Mutating a nanobody against a Bartonella MmcQ/YjbR protein

The target was an MmcQ/YjbR family DNA-binding protein from an unclassified Bartonella, possibly a single domain of it.

Target sequence: MSLYDVKDFDEFVTSLKSVTLHDQWHARVAKIGGKFFAALGVKGGLWVDCLVFKVAPSSYLMMLEQDGIKRAPYTSSTWPAVHKNSELTDDELKIYIARPYDIVVKSLTRKKRQECGVE

Starting nanobody, numbered sequentially along the chain: EVQLVESGGGLVQPGGSLRLSCAASGVTFSNYVMGWFRQAPGKGREFVATHESKKNSGRTNYADSVKGRFTISRDNAGNSVYLQMNSLRAEDTAVYYCLFQYNDFDKGILYPEYWGQGTQVTVSS

Folding the sequences together gives this model.
């Protein structure tokens, strides 16, 4: 199992409540309430072989010190691109990806949370 | 509505050079990405190069297959990008499409991709 495999990525992110999957930006994109929180780069894109997800600013600075982790192209800050050759394990990546999911859910309006079923 | 006008394609011998241009009009946000993708016959579109707007530090990114041969640049005053293609090879033959996309990733917002009509680049002896 590898989160860099589209099948395994899809399975993990859809285990989070009410996540939708989209093919946008030359990536497989996970959204909640119409906002994306994580993506898997696809062949032919600039994020190929990378997972991209939002992190806290303090986590971002620490992560960028690690081999295989760089700022994701297109982003200004707080979105690392974690290459498949990094030292992060699938279990660690799942924890990292679940955090922006929670943050985005909390940022949705009450109406939107009800529509998505994530009260 | 963003509109893109591409130019500069043509027929060139291997080892030659071409310069592609793309001008964007109707731009309402300063935070965006412009760049180039290409599509060879029977293949999907593939990334070539991008240039982030000056608000995003003006960073550039290149596909490995073109690194060192292609240079993306932008107009200092305008919403235009240029692709200088040197040392062209037969495998660079493709339709080159200009891409424009507003960038608001920090808010989790993915704006629509805007694509040009494409300009043919043919590298043949």
């Amino acid at each position: 199992m590898s989160l860099y495999d589209v099948k395994d990525f899809d399975e993990f992110v859809t285990s989070l409540k009410s996540v939708t999957l989209h093919d946008q930006w030359h990536a497989r994109v996970a959204k909640i309430g119409g906002k994306f929180f994580a993506a898997l780069g696809v062949k032919g894109g600039l994020w190929v072989d990378c997972l991209v997800f939002k992190v806290a600013p303090s986590s971002y600075l620490m992560m960028l010190e690690q081999d295989g982790i760089k700022r994701a192209p297109y982003t200004s800050s707080t979105w690392p691109a974690v290459h498949k050759n990094s030292e992060l394990t699938d279990d660690e990546l799942k924890i990292y990806i679940a955090r922006p999911y929670d943050i985005v859910v909390k940022s949705l309006t009450r109406k939107k949370r009800q529509e998505c079923g994530v009260e | 509505e963003v509109q893109l006008v591409e130019s500069g394609g043509g027929l060139v011998q291997p080892g030659g050079s071409l310069r592609l241009s793309c001008a964007a009009s109707g731009v309402t946000f300063s935070n965006y990405v412009m760049g180039w993708f290409r599509q060879a016959p029977g293949k999907g579109r593939e990334f070539v190069a991008t240039h982030e707007s000056k608000k995003n530090s003006g960073r550039t990114n290149y596909a490995d297959s073109v690194k060192g041969r292609f240079t993306i640049s932008r107009d200092n005053a305008g919403n235009s990008v240029y692709l200088q293609m040197n040392s062209l090879r037969a495998e660079d033959t493709a339709v080159y499409y200009c891409l424009f996309q507003y960038n608001d990733f920090d808010k989790g917002i993915l704006y629509p991709e805007y694509w040009g009509q494409g300009t043919q680049v043919t590298v043949s002896s």

All structures, and every gain, loss or lack of change in binding, were computed rather than measured.

The first variant carried K107S in the binder's CDR3, where the lysine only grazed target K35. Predicted affinity after K107S stood above that of the starting design, and the variant became the running best. Serine made equally little contact, while binder D106 and E113 lost backbone-mediated hydrogen bonds to target K54 and W25, respectively. The contacts did not explain the gain, although removing a positive charge near a target lysine may have helped.

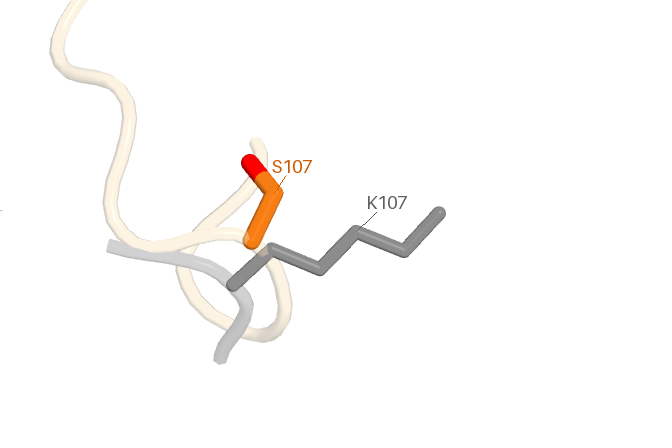
K107S, with no target residue near enough to draw; close-ups show the old side chain in gray, the new in orange and target residues in blue. Here and below, any dashes link polar atoms that lie close in one sampled model; a bond that most other predictions lack is treated as absent in the text.

F105I changed a CDR3 phenylalanine that lay against target W25, F36, W47, T75 and W79. The predictions marked it as probably a better binder, and it was carried forward. Isoleucine kept the same partners except that it exchanged W79 for Y74. Next to it, binder D106 gained packing against target T75 and S76 and a hydrogen bond to the S76 backbone. A smaller, branched hydrophobe may have let the loop settle more closely into this aromatic patch.

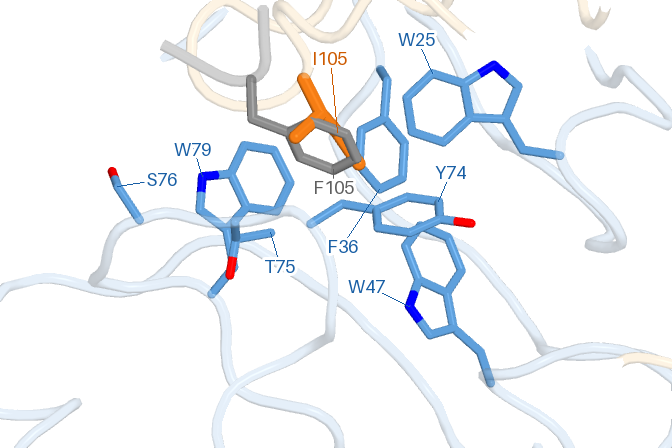
F105I among target W25, F36, W47, Y74, T75, S76 and W79.

Q101H replaced a CDR3 glutamine that rested on target W25. Of the running best and this variant, the better predicted binder was the variant, so Q101H joined K107S and F105I. Histidine touched both W25 and Y74 of the target. Hydrogen bonds appeared from binder T50 to target Y74 and from the binder S107 backbone to target K35, while that from binder E113 to target H26 disappeared. A compact, flat ring plausibly suited the space beside these aromatic side chains.

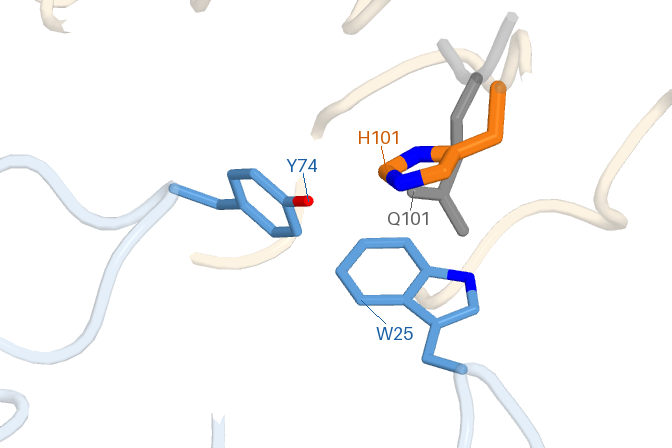
Q101H beside target W25 and Y74.

E52R altered a CDR2 glutamate that formed a salt bridge with target R71, hydrogen-bonded to the backbone of target Y74 and packed against that residue. The result for E52R was much poorer predicted binding. The variant could not be placed reliably on the target. Reversing the charge presumably replaced attraction to R71 with repulsion, in a region where binder R59 already brought a positive charge close.

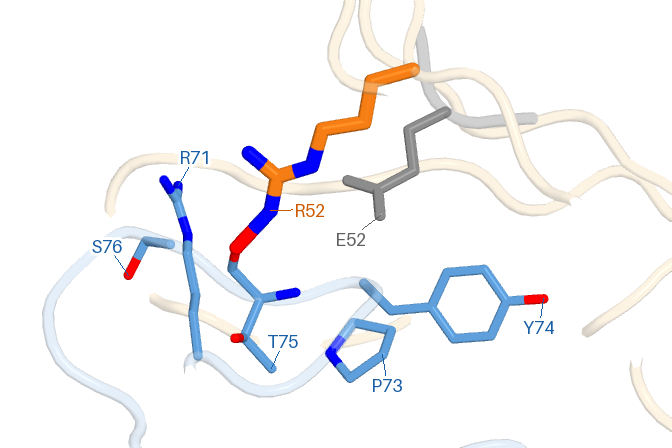
E52R with target R71, P73, Y74, T75 and S76.

E52W put tryptophan in place of the same salt-bridging glutamate. Modelled affinity after E52W fell far below that of the running best, and no dependable complex emerged. An indole can stack against arginine or tyrosine, but that possibility apparently did not make up for the missing carboxylate.

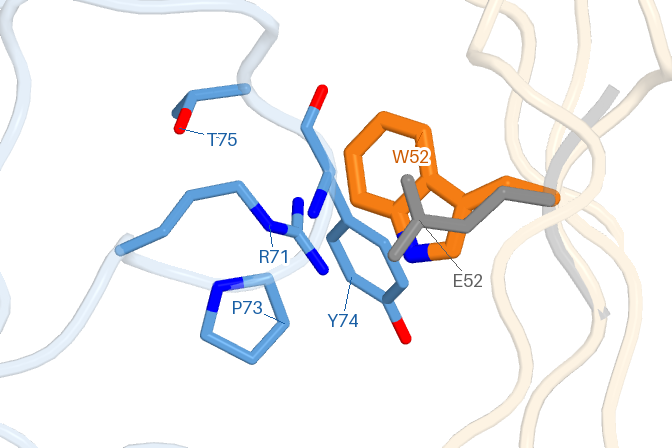
E52W, overlaid on the earlier pose, with target R71, P73, Y74 and T75.

E52V tried a small hydrophobe at this site beside target R71 and Y74. It was rated as probably a much worse binder, with an uncertain binding mode. Valine could neither pair with a charge nor accept a side-chain hydrogen bond. Its small size suggested that the trouble at position 52 went beyond excess bulk.

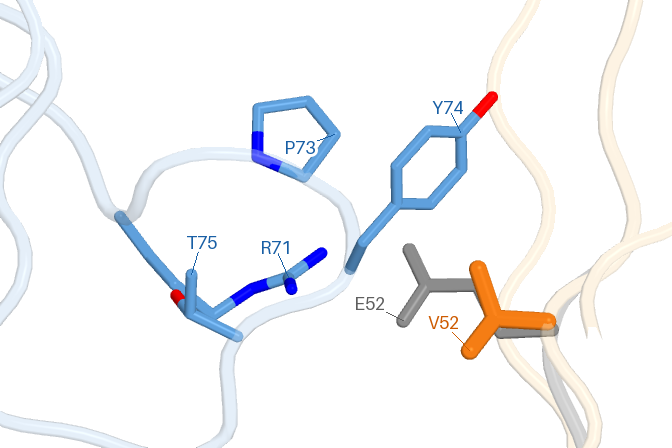
E52V, overlaid on the earlier pose, with target R71, P73, Y74 and T75.

S107R returned to the CDR3 serine, whose backbone now hydrogen-bonded to target K35. Between this variant and the running best, the running best was expected to bind far better. No trustworthy arrangement was found for the variant. Serine had now outperformed both lysine and arginine, suggesting that a long, positive side chain was unwelcome near K35, though the contacts did not explain so large a drop.

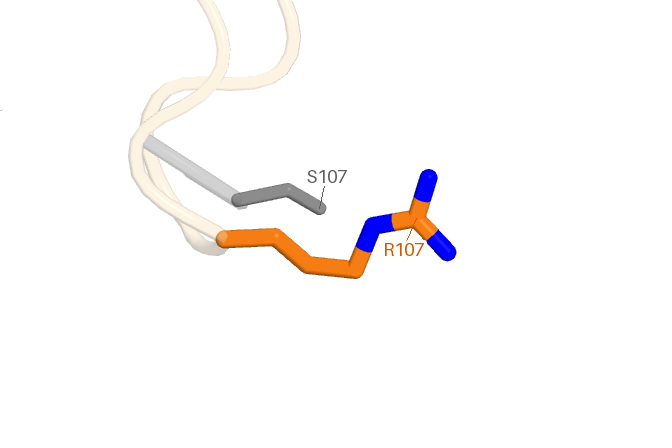
S107R, with no target residue near enough to draw.

T50Q lengthened a CDR2 threonine that packed against target Y74 and hydrogen-bonded to it. The computed verdict on T50Q was far weaker binding, and its position on the target was unresolved. Glutamine can also form hydrogen bonds, but its polar group lies farther from the backbone and may have overshot a tyrosine that threonine reached comfortably.

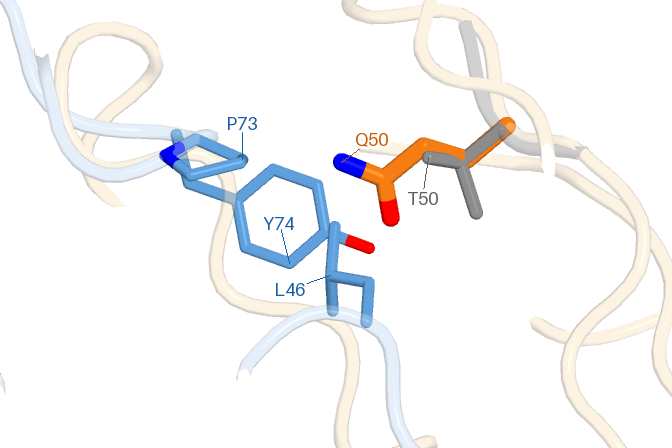
T50Q, overlaid on the earlier pose, with target L46, P73 and Y74.

D106L replaced a CDR3 aspartate that lay against target T75 and S76 and hydrogen-bonded to both the backbone and side chain of S76. Predicted affinity after D106L stood far below that of the running best, without a reliable model of the complex. Leucine is similar to aspartate in shape but nonpolar, so the likely cost was the hydrogen bonding to S76.

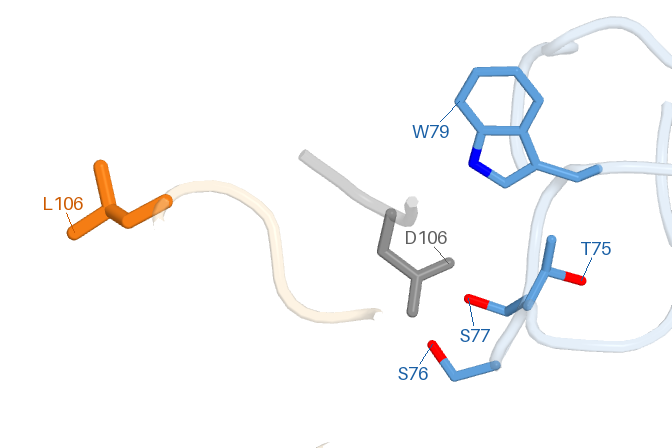
D106L, overlaid on the earlier pose, with target T75, S76, S77 and W79.

D106W placed a large aromatic ring at the same contact with target T75 and S76. The predictions classed it as probably a far poorer binder and gave it no secure placement. Tryptophan lacked the carboxylate's hydrogen-bond acceptors and may also have crowded the target loop.

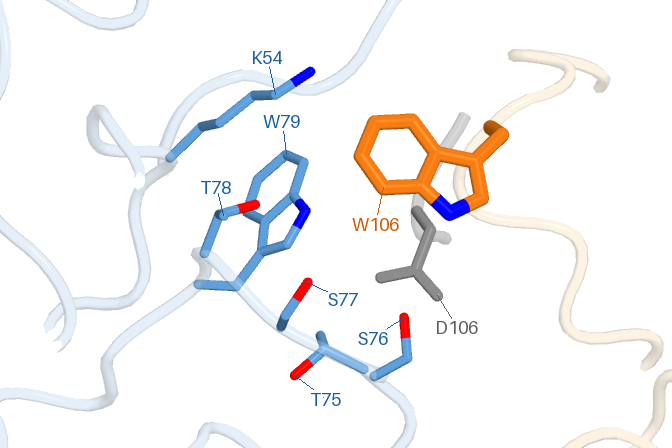
D106W, overlaid on the earlier pose, with target K54, T75, S76, S77, T78 and W79.

T50K substituted lysine for the threonine that held target Y74. Of the two designs, the running best was the better predicted binder by a wide margin, and the variant's docking remained doubtful. Like glutamine, lysine was probably too long for the site, and it added a charge that would be costly to bury.

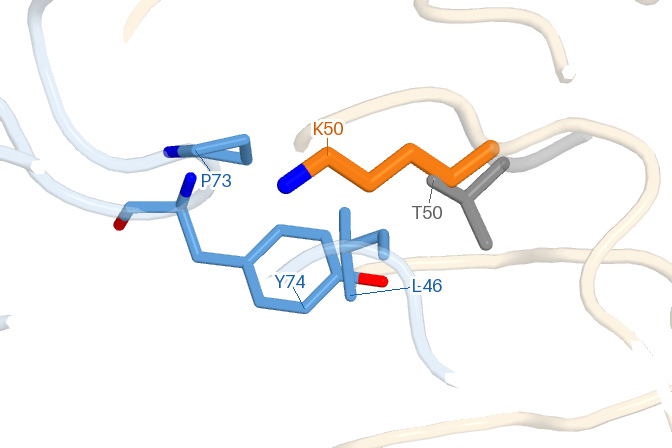
T50K, overlaid on the earlier pose, with target L46, P73 and Y74.

D106G removed the side chain that engaged target T75 and S76. The outcome for D106G was sharply reduced predicted binding, with no convincing bound structure. Glycine could not have crowded the target, so loss of the aspartate's polar contacts was the simplest explanation shared with leucine and tryptophan. Added loop flexibility may also have contributed.

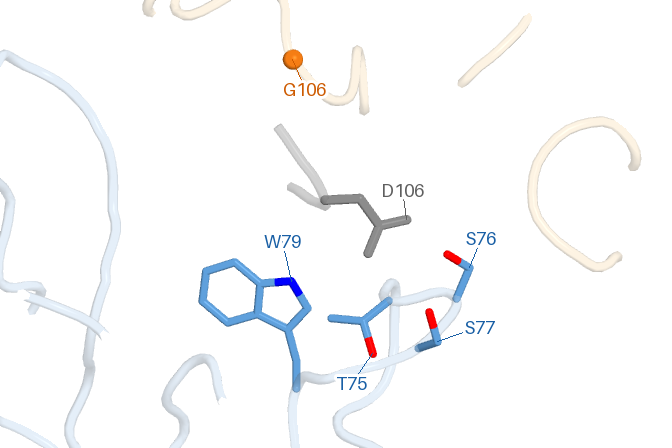
D106G, overlaid on the earlier pose, with target T75, S76, S77 and W79.

G108D added a side chain to a CDR3 glycine whose backbone hydrogen-bonded to that of target F36. Computed affinity after G108D lay far below that of the running best, and the complex could not be modelled with confidence. Backbone pairing requires a close approach, and an aspartate may have blocked it or disfavored a loop shape accessible to glycine.

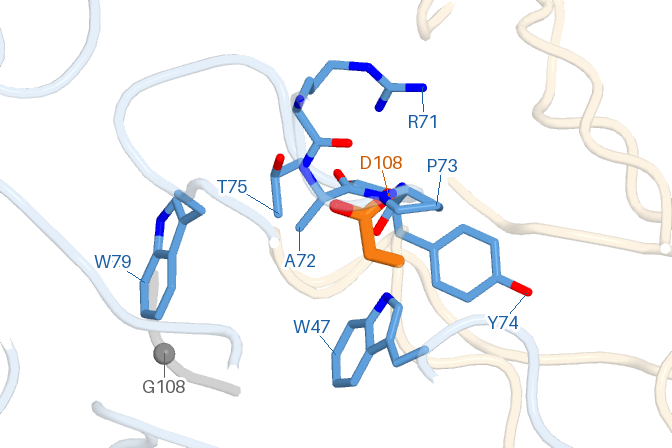
G108D, overlaid on the earlier pose, with target W47, R71, P73, Y74, T75 and W79.

H101W enlarged the CDR3 ring that touched target W25 and Y74. This variant was computed to be probably a much worse binder. Tryptophan still touched both residues, but binder N61 lost its packing against target P73, and the binder S107 backbone lost its hydrogen bond to target K35. The larger ring may have nudged the partners out of register. Position 101 seemed to reward a ring only if it was small.

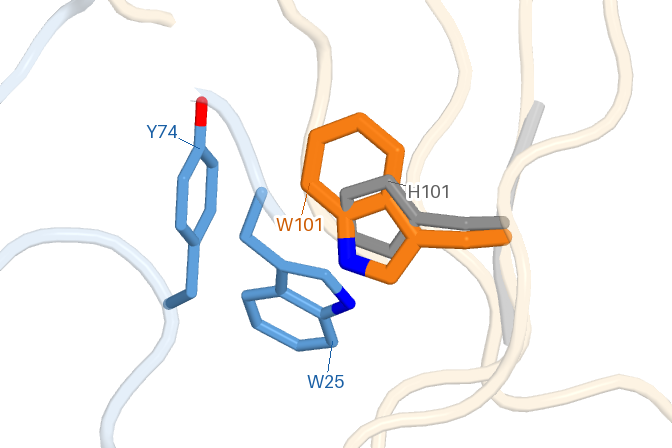
H101W beside target W25 and Y74.

L110Y changed a CDR3 leucine that nestled against target Q24, W25, V29 and F36, with its backbone hydrogen-bonded to Q24. Here the stronger predicted binder was the running best, by far. The variant had no well-defined placement. A longer, rigid ring with a hydroxyl tip probably fitted this largely hydrophobic spot less well than leucine.

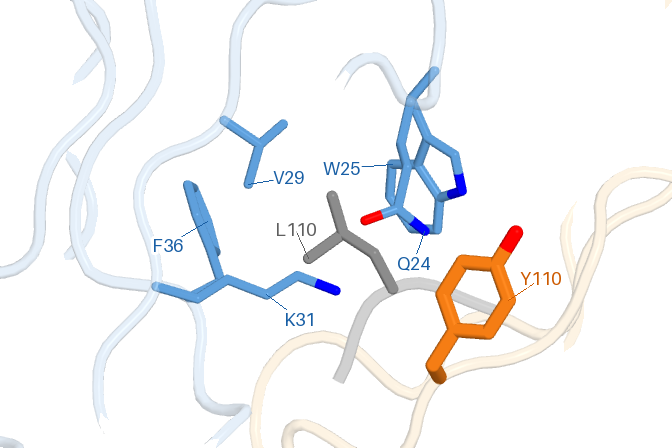
L110Y, overlaid on the earlier pose, with target Q24, W25, V29, K31 and F36.

N56T replaced a CDR2 asparagine that hydrogen-bonded to the backbone of target Y74. Predicted binding was essentially unaffected, and the running best was retained. Threonine made no lasting contact with the target, but binder R59 gained a hydrogen bond to the backbone of target T75. Either the new bond compensated or the original one contributed little.

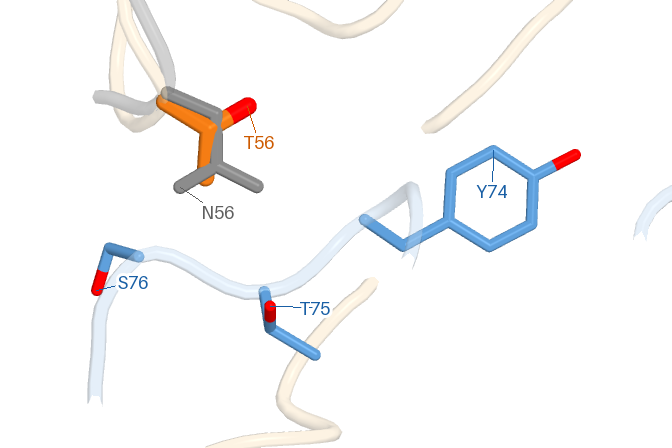
N56T near target Y74, T75 and S76.

Y111G removed the ring from a CDR3 tyrosine that met target W25 through a backbone hydrogen bond. Expected affinity after Y111G stood below that of the running best. The bond survived, and binder E113 gained one to the W25 backbone. However, binder I105 lost its packing against target Y74, and binder D106 lost its packing against target T75. The tyrosine may therefore have helped indirectly, by holding CDR3 in shape.

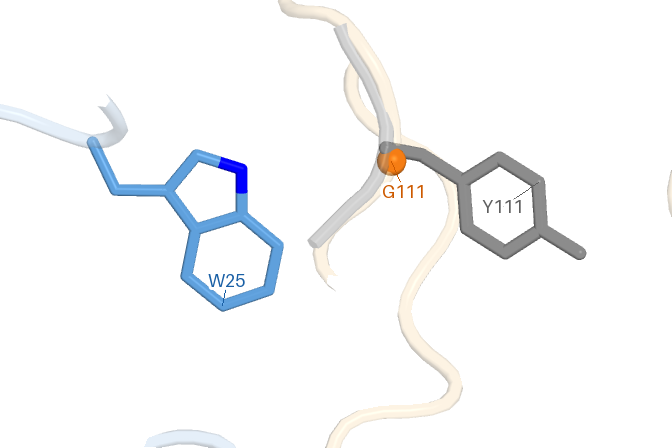
Y111G next to target W25.

E52Q exchanged the glutamate paired with target R71 and bonded to target Y74 for its neutral amide counterpart. The predictions labelled it as probably a far worse binder, and its bound position was uncertain. Glutamine preserved the length and much of the hydrogen-bonding capacity, so this comparison pointed most directly to the negative charge, which arginine, tryptophan and valine had also lacked.

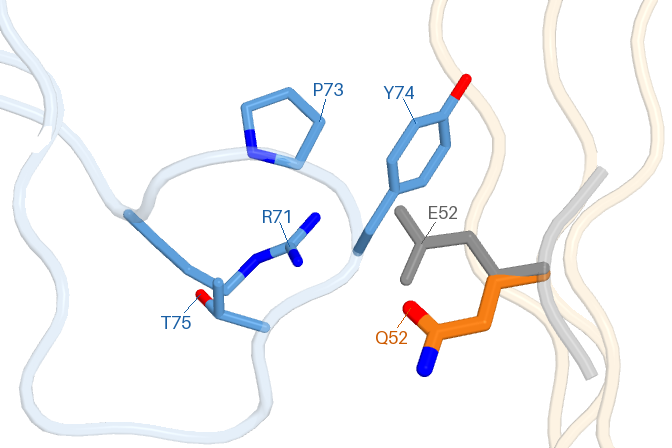
E52Q, overlaid on the earlier pose, with target R71, P73, Y74 and T75.

The best design overall was Q101H+F105I+K107S. It was predicted to bind far better than the starting nanobody, with a confidently modelled interface.

Final sequence: EVQLVESGGGLVQPGGSLRLSCAASGVTFSNYVMGWFRQAPGKGREFVATHESKKNSGRTNYADSVKGRFTISRDNAGNSVYLQMNSLRAEDTAVYYCLFHYNDIDSGILYPEYWGQGTQVTVSS

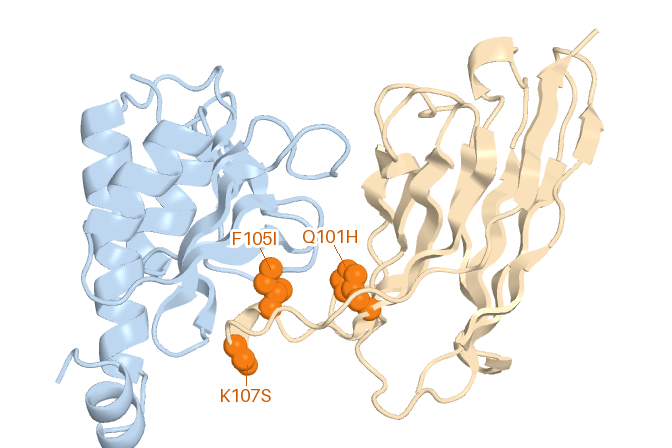
The final complex, with the target in pale blue, the binder in pale orange and the side chains that differ from the start as orange spheres.

Against this target, the predictions favored modestly sized side chains at the aromatic surface formed by W25, F36, W47 and Y74. In the binder, that meant histidine at 101, isoleucine at 105 and leucine at 110, each of which did better than a larger aromatic residue. They also favored specific polar partners: binder E52 for target R71, binder D106 for target S76, and the short binder T50 for target Y74. Glycine at binder 108 suited backbone pairing with target F36, serine was preferred at 107, and tyrosine at 111 appeared to support the loop, whereas position 56 tolerated threonine. The changes to avoid were removing the carboxylate at 52 or 106, lengthening 50, placing a long positive side chain at 107, adding bulk at 101, 108 or 110, and stripping 111 to glycine.